Engineer: The target is a putative TonB box-like protein, or possibly one domain of it: MFYRHYKGNDYYVLGVVKQGVNPEKAKGYLSATHTETGHVQPVFLYENGFHANIDDSLILYIDTQGNYWLRPEEMFFEYVEVDGQSVRRFTPFNPRTMGGN

The starting antibody Fv, numbered sequentially along each chain, is: VH: EVQLVESGPALVKPTQTLTLTCSFSGFSLNTSKVRLSWIRQPPGKALEWLALIFYYSGSDYITYSSSLKTRLTISKDTSKSQVVLTMTNMDPVDTATYYCARTNSEDSGDYAALDLWGRGTLVTVSS VL: QPVLTQPPSASGTPGQRVTISCSGSSSNLGKWDASWYQQVPGTAPKLLIYGDNKRPSGVPDRFSGSKSATSASLAISGLQSEDEADYYCAARASSGGAQIVFGGGTKLTVL

Backbone model:
Amino acid sequence: MFYRHYKGNDYYVLGVVKQGVNPEKAKGYLSATHTETGHVQPVFLYENGFHANIDDSLILYIDTQGNYWLRPEEMFFEYVEVDGQSVRRFTPFNPRTMGGN
Amino acid sequence: EVQLVESGPALVKPTQTLTLTCSFSGFSLNTSKVRLSWIRQPPGKALEWLALIFYYSGSDYITYSSSLKTRLTISKDTSKSQVVLTMTNMDPVDTATYYCARTNSEDSGDYAALDLWGRGTLVTVSS
Amino acid sequence: QPVLTQPPSASGTPGQRVTISCSGSSSNLGKWDASWYQQVPGTAPKLLIYGDNKRPSGVPDRFSGSKSATSASLAISGLQSEDEADYYCAARASSGGAQIVFGGGTKLTVL
Repeated sequence: MFYRHYKGNDYYVLGVVKQGVNPEKAKGYLSATHTETGHVQPVFLYENGFHANIDDSLILYIDTQGNYWLRPEEMFFEYVEVDGQSVRRFTPFNPRTMGGN
Repeated sequence: EVQLVESGPALVKPTQTLTLTCSFSGFSLNTSKVRLSWIRQPPGKALEWLALIFYYSGSDYITYSSSLKTRLTISKDTSKSQVVLTMTNMDPVDTATYYCARTNSEDSGDYAALDLWGRGTLVTVSS
Repeated sequence: QPVLTQPPSASGTPGQRVTISCSGSSSNLGKWDASWYQQVPGTAPKLLIYGDNKRPSGVPDRFSGSKSATSASLAISGLQSEDEADYYCAARASSGGAQIVFGGGTKLTVL
């Protein structure tokens, strides 16, 4: 699903990353950067989802430059105050109706 | 009254340990939105970032400049509203104005958006 | 050496538009937002631009920022004599956690 950050940049959410890695189920991996710690870590691709060695609920998403990101789920969906207004940190959009803003 | 004030010695001899204190007021470090850095600037030279401390998910996270990490220690004392930087084995090339500075942002991409700076404190390392 | 590369100097005459470049890499400006600082000699730096192109309250709109790929640019339109200062770009870097990197600075002279 496509999301627009309140600063105007666009992202695509791949899904929620689940705790625990079972090597028999992993079909590959990607490297993602944790927005809060700056650490780069593997995210393993399963048939029906994403798994990593994590201790927090994280949203996996990609930017327009091909970088993969991990952000705490609560933080991804929260409202933030910008210029005295409460706005979503990430607002979902449909690129067909938004004209690819 | 949101403020940062650096304090410490103006003169340090080579090989001594420098201890600098950043006293802050009007905000808290117990939020992931606020990050505190130390930066230095030798006379007539560029800004150089030294260290960062911030709170995230029940823990403090600390990052040091990779070239200086063996000489630096940063800590905080929330009861005193202070952050302390220690730099070992001082050398004349470490002569600089030392700043503490804050990021206060909802966005983790803004670590380098230092919206509040102290006035700085000049530290001279003289043989 | 600074991780972000800026020209060491720039100049313009009052009323002109001047740009200052900042060249980085995929590990800094390619992932993280650019910030810009103005430093008048003898004073602490002042934040001019954050989030690639946002101005803090109190910064005139003749200062503008942009970023494309791994390069950032500061533009000053309607140049004034008080704009004579040093200008620094900065960004977060993805090595060893939450690093901050600065450019080498640009001395702007108003002719």

All structures and binding effects here are predicted by computation, not measured.

What happens in the trial of heavy Y56→L/light Q99→R?

Analyst: Predicted affinity rises, and this becomes the current lead. In CDR-H2, tyrosine lies against target H34, E36, T37 and P72, while the smaller leucine keeps only E36. Light 99, in CDR-L3, has no lasting target contact either way. New hydrogen bonds join heavy S57 to target D56 and heavy Y111 to the E36 side chain, though heavy D110 loses its salt bridge to target K7. Neither replacement can be credited alone.

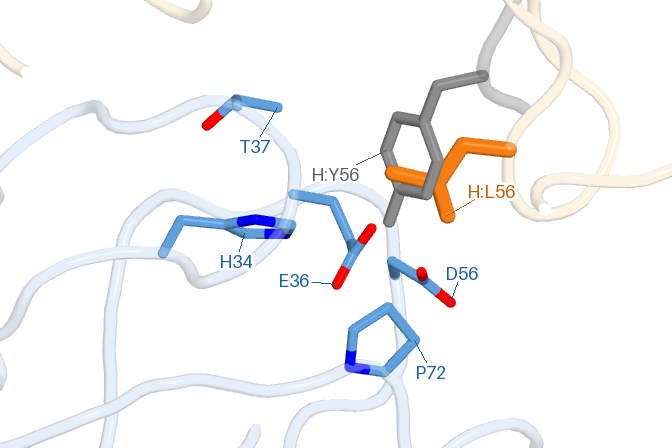
Heavy Y56→L near target H34, E36, T37, D56 and P72, with the old side chain gray, the new one orange and target residues blue. Each close-up shows one of several predicted models, with close polar atoms joined by dashes; the text follows the consensus of the predictions, so the two can differ.

Engineer: And heavy E106→W, in CDR-H3?

Analyst: It is predicted to impair binding, so the glutamate stays. E106 rests on target V80 and forms a salt bridge with R89, despite the like charge of nearby E78. Tryptophan keeps a backbone hydrogen bond to R89 and reaches target E81, but the pose shifts. Its bulk probably cannot make up for the lost charge pair.

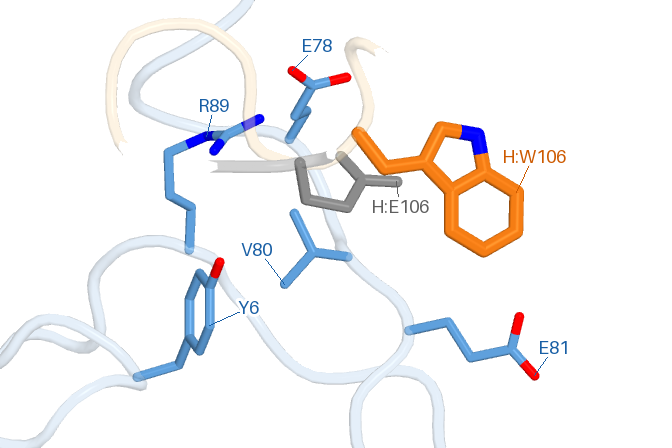
Heavy E106→W with target Y6, E78, V80, E81 and R89.

Engineer: What about light K31→E?

Analyst: That variant is predicted to bind worse and is dropped. This CDR-L1 lysine lies against target W69, and an aromatic ring generally suits a long, positive side chain better than a carboxylate. That explanation is tentative, because the variant cannot be placed reliably on the target.

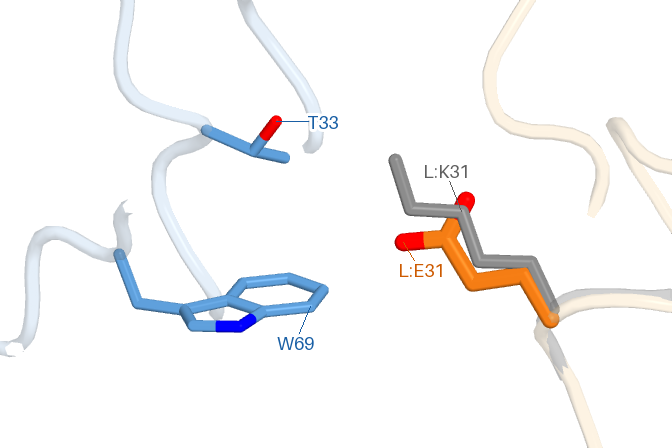
Light K31→E, overlaid on the earlier design's pose, with target T33 and W69.

Engineer: How does light A98→S fare?

Analyst: It is predicted to be tolerated, with no real gain, so alanine remains. This CDR-L3 residue touches target T37 and bonds to it backbone to backbone. Serine keeps that bond and adds hydrogen bonds to the backbone of target E36 and T37, which may merely repay the cost of shedding water.

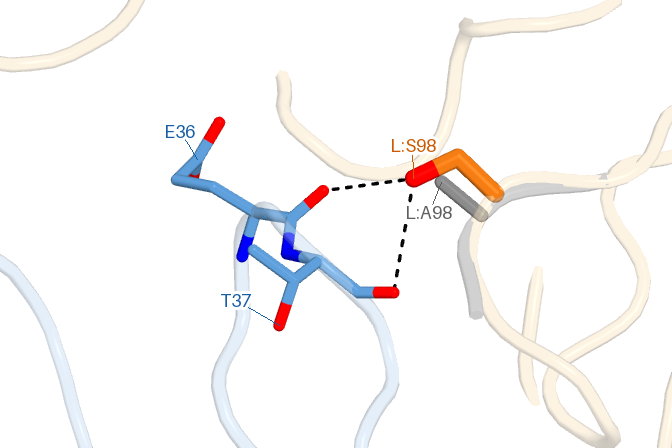
Light A98→S with target E36 and T37.

Engineer: And light S94→N, in the same loop?

Analyst: This is predicted to be advantageous and joins the current lead. Serine only grazes target G38, whereas the longer asparagine settles against it, plausibly using the room a glycine leaves. Heavy Y61 also gains a hydrogen bond to target H39, though light K31 loses touch with W69.

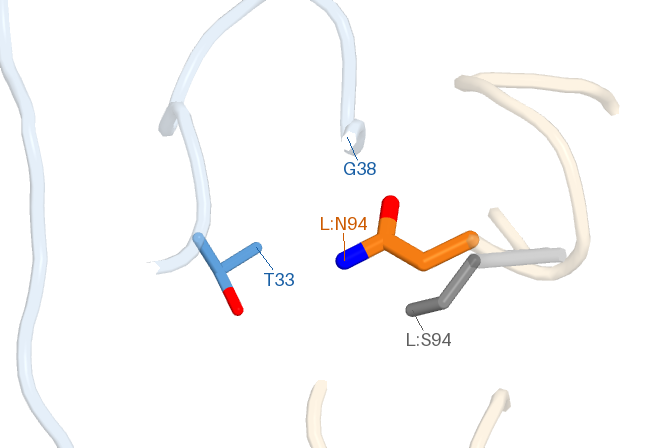
Light S94→N with target T33 and G38.

Engineer: What does heavy Y111→R do?

Analyst: Predicted affinity falls sharply, and tyrosine is retained. From CDR-H3 it lies against target E36 and hydrogen-bonds to both its backbone and its side chain. Arginine trades all that for a salt bridge, and heavy S108 loses its own bond to E36. The fit around this glutamate seems to matter more than another opposite charge.

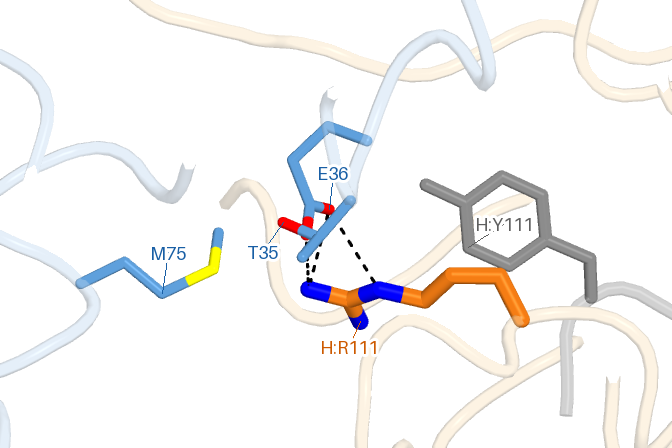
Heavy Y111→R with target T35, E36 and M75.

Engineer: And next door, heavy A112→G?

Analyst: It is predicted to be very damaging to the current lead, which stays unchanged. The alanine has no lasting target contact, and the variant's placement is uncertain. Glycine might loosen CDR-H3 in this background, but the contacts offer no explanation.

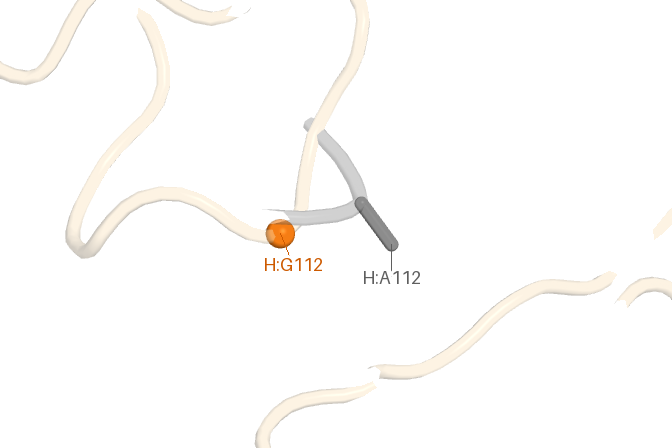
Heavy A112→G, overlaid on the earlier design's pose, with no target residue near enough to draw.

Engineer: What comes of heavy A113→R?

Analyst: It is predicted to improve binding and is carried forward. Neither residue engages the target from this CDR-H3 position, so the effect is presumably indirect. Heavy F54 now meets target T37 and heavy L56 meets P72, while hydrogen bonds from heavy Y61 to H39 and heavy Y111 to the E36 side chain disappear. That exchange does not clearly explain the gain.

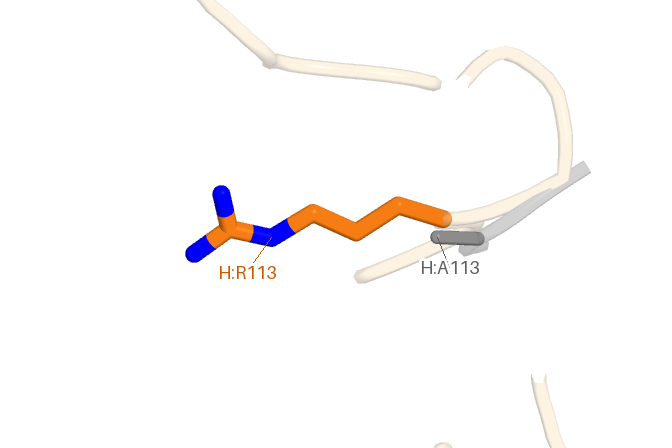
Heavy A113→R, with no target residue near enough to draw.

Engineer: How about light R92→F, in CDR-L3?

Analyst: Predicted affinity rises, making this the current lead. Arginine hydrogen-bonds to the backbone of target T35, while phenylalanine lies across T37 and G38, an uncharged patch that plausibly suits a flat ring. Heavy S32 also picks up target E36 and heavy K33 reaches M75, as heavy F54 and L56 give up contacts.

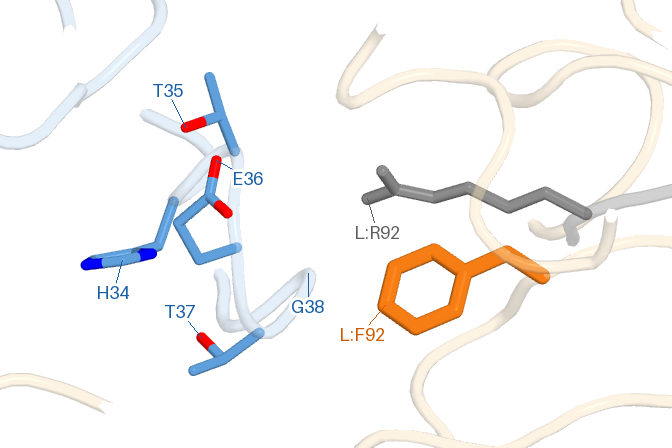
Light R92→F with target H34, T35, E36, T37 and G38.

Engineer: What does heavy A112→G do in this background?

Analyst: Here it is predicted to be tolerated, without benefit, so it is not adopted. The position still makes no lasting target contact, and light W32 loses its contact with target T35. Heavy R113 and light F92 have both arrived since the earlier trial, so the cost of glycine may depend on the surrounding sequence.

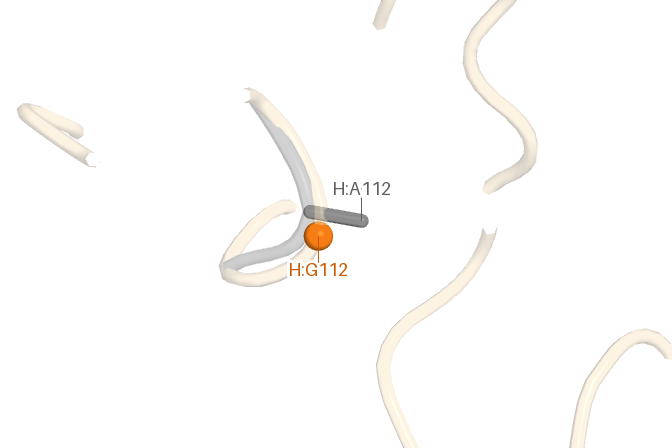
Heavy A112→G, with no target residue close enough to show.

Engineer: And heavy N104→Y?

Analyst: The variant is predicted to bind much worse and is set aside. Neither side chain holds the target from this CDR-H3 position. However, heavy S32 lets go of target E36 and heavy K33 of M75, suggesting that the larger ring disturbs neighbouring CDR-H1.

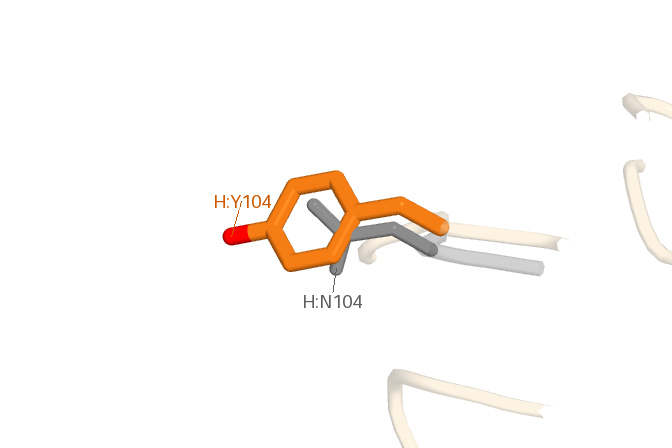
Heavy N104→Y, with no target residue near enough to draw.

Engineer: What about heavy G109→D?

Analyst: Predicted affinity falls steeply, so glycine stays. It has no lasting target contact, whereas aspartate forms a salt bridge with target K7. Yet heavy E106 loses target V80 and its salt bridge to R89, and heavy S108 loses its bond to E36. CDR-H3 may need glycine's backbone freedom to position those residues.

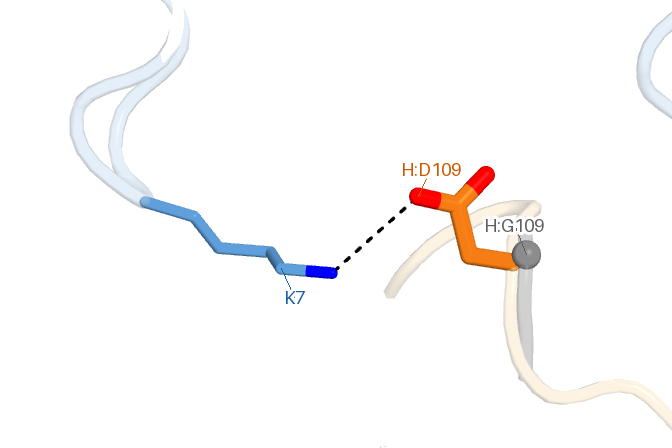
Heavy G109→D with target K7.

Engineer: And light G96→D?

Analyst: It is predicted to impair binding and is not kept. Neither residue engages the target, but light F92 leaves target G38 and light N94 loses a hydrogen bond to the T37 backbone. Aspartate probably reshapes CDR-L3.

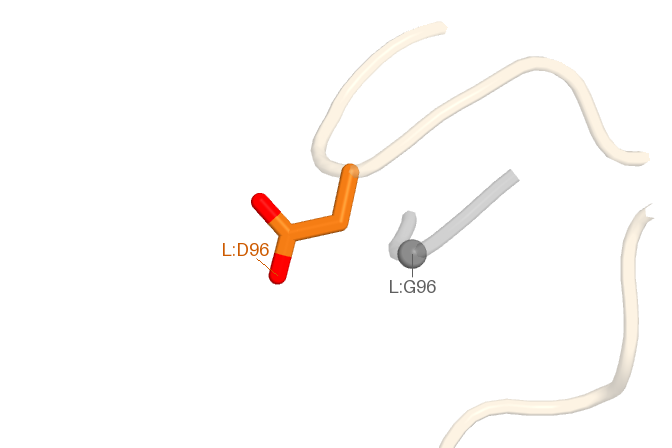
Light G96→D, with no target residue near enough to draw.

Engineer: How does heavy S108→W turn out?

Analyst: It is predicted to be severely damaging, so serine is retained. This small CDR-H3 residue touches target T35 and hydrogen-bonds to E36 and R71. Tryptophan spreads over target Y11, T35, W69 and R71 but forfeits those bonds, and heavy E106 again loses V80 and the R89 salt bridge. The site appears to need a compact hydroxyl more than extra surface.

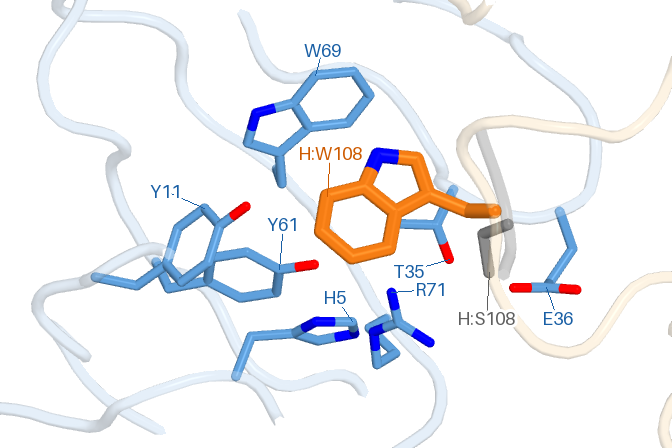
Heavy S108→W with target H5, Y11, T35, E36, Y61, W69 and R71.

Engineer: And heavy K33→I, in CDR-H1?

Analyst: Predicted affinity falls, and the current lead stands. Lysine lies along target M75 and forms a salt bridge with E78, despite nearby R89. Isoleucine only brushes M75, and heavy E106 loses its salt bridge too. Both length and positive charge probably count here.

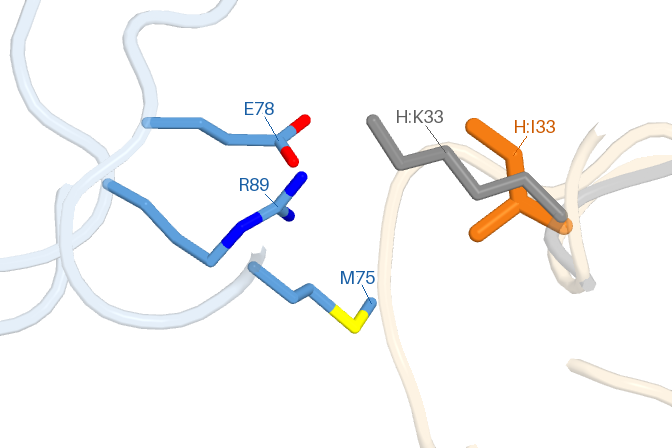
Heavy K33→I with target M75, E78 and R89.

Engineer: Which design is best overall?

Analyst: The one with heavy Y56→L/A113→R and light R92→F/S94→N/Q99→R. It is predicted to bind far better than the start, with a confidently modelled interface: VH: EVQLVESGPALVKPTQTLTLTCSFSGFSLNTSKVRLSWIRQPPGKALEWLALIFYLSGSDYITYSSSLKTRLTISKDTSKSQVVLTMTNMDPVDTATYYCARTNSEDSGDYARLDLWGRGTLVTVSS VL: QPVLTQPPSASGTPGQRVTISCSGSSSNLGKWDASWYQQVPGTAPKLLIYGDNKRPSGVPDRFSGSKSATSASLAISGLQSEDEADYYCAAFANSGGARIVFGGGTKLTVL

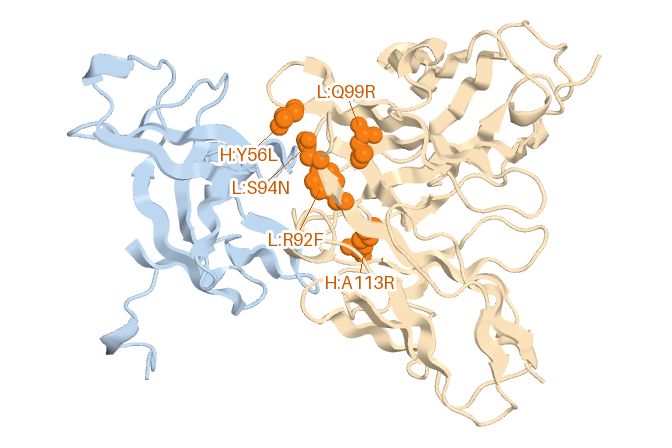
The final complex, with the target pale blue, the binder pale orange and side chains that differ from the start as orange spheres.

Engineer: What does this target want from a binder?

Analyst: The predictions favor a close fit around target T35 to G38. Target E36 is held by heavy S32, R35, S108 and Y111, with a small hydroxyl preferred at 108 and tyrosine at 111. Target T37 and G38 suit an aromatic ring at light 92 and asparagine at light 94, while light K31 and W32 cover target T33 and W69.

Around that core, the favored design pairs charges: heavy K33 with target E78, heavy E106 with R89, and heavy D107 and light D33 with K7. Away from the contacts, arginine is preferred to alanine at heavy 113.

The predictions argue against large aromatics at heavy 104, 106 and 108, and against aspartate in place of glycine at heavy 109 or light 96. They also disfavor removing the lysines at heavy 33 and light 31, or adding a salt bridge at the expense of existing hydrogen bonds.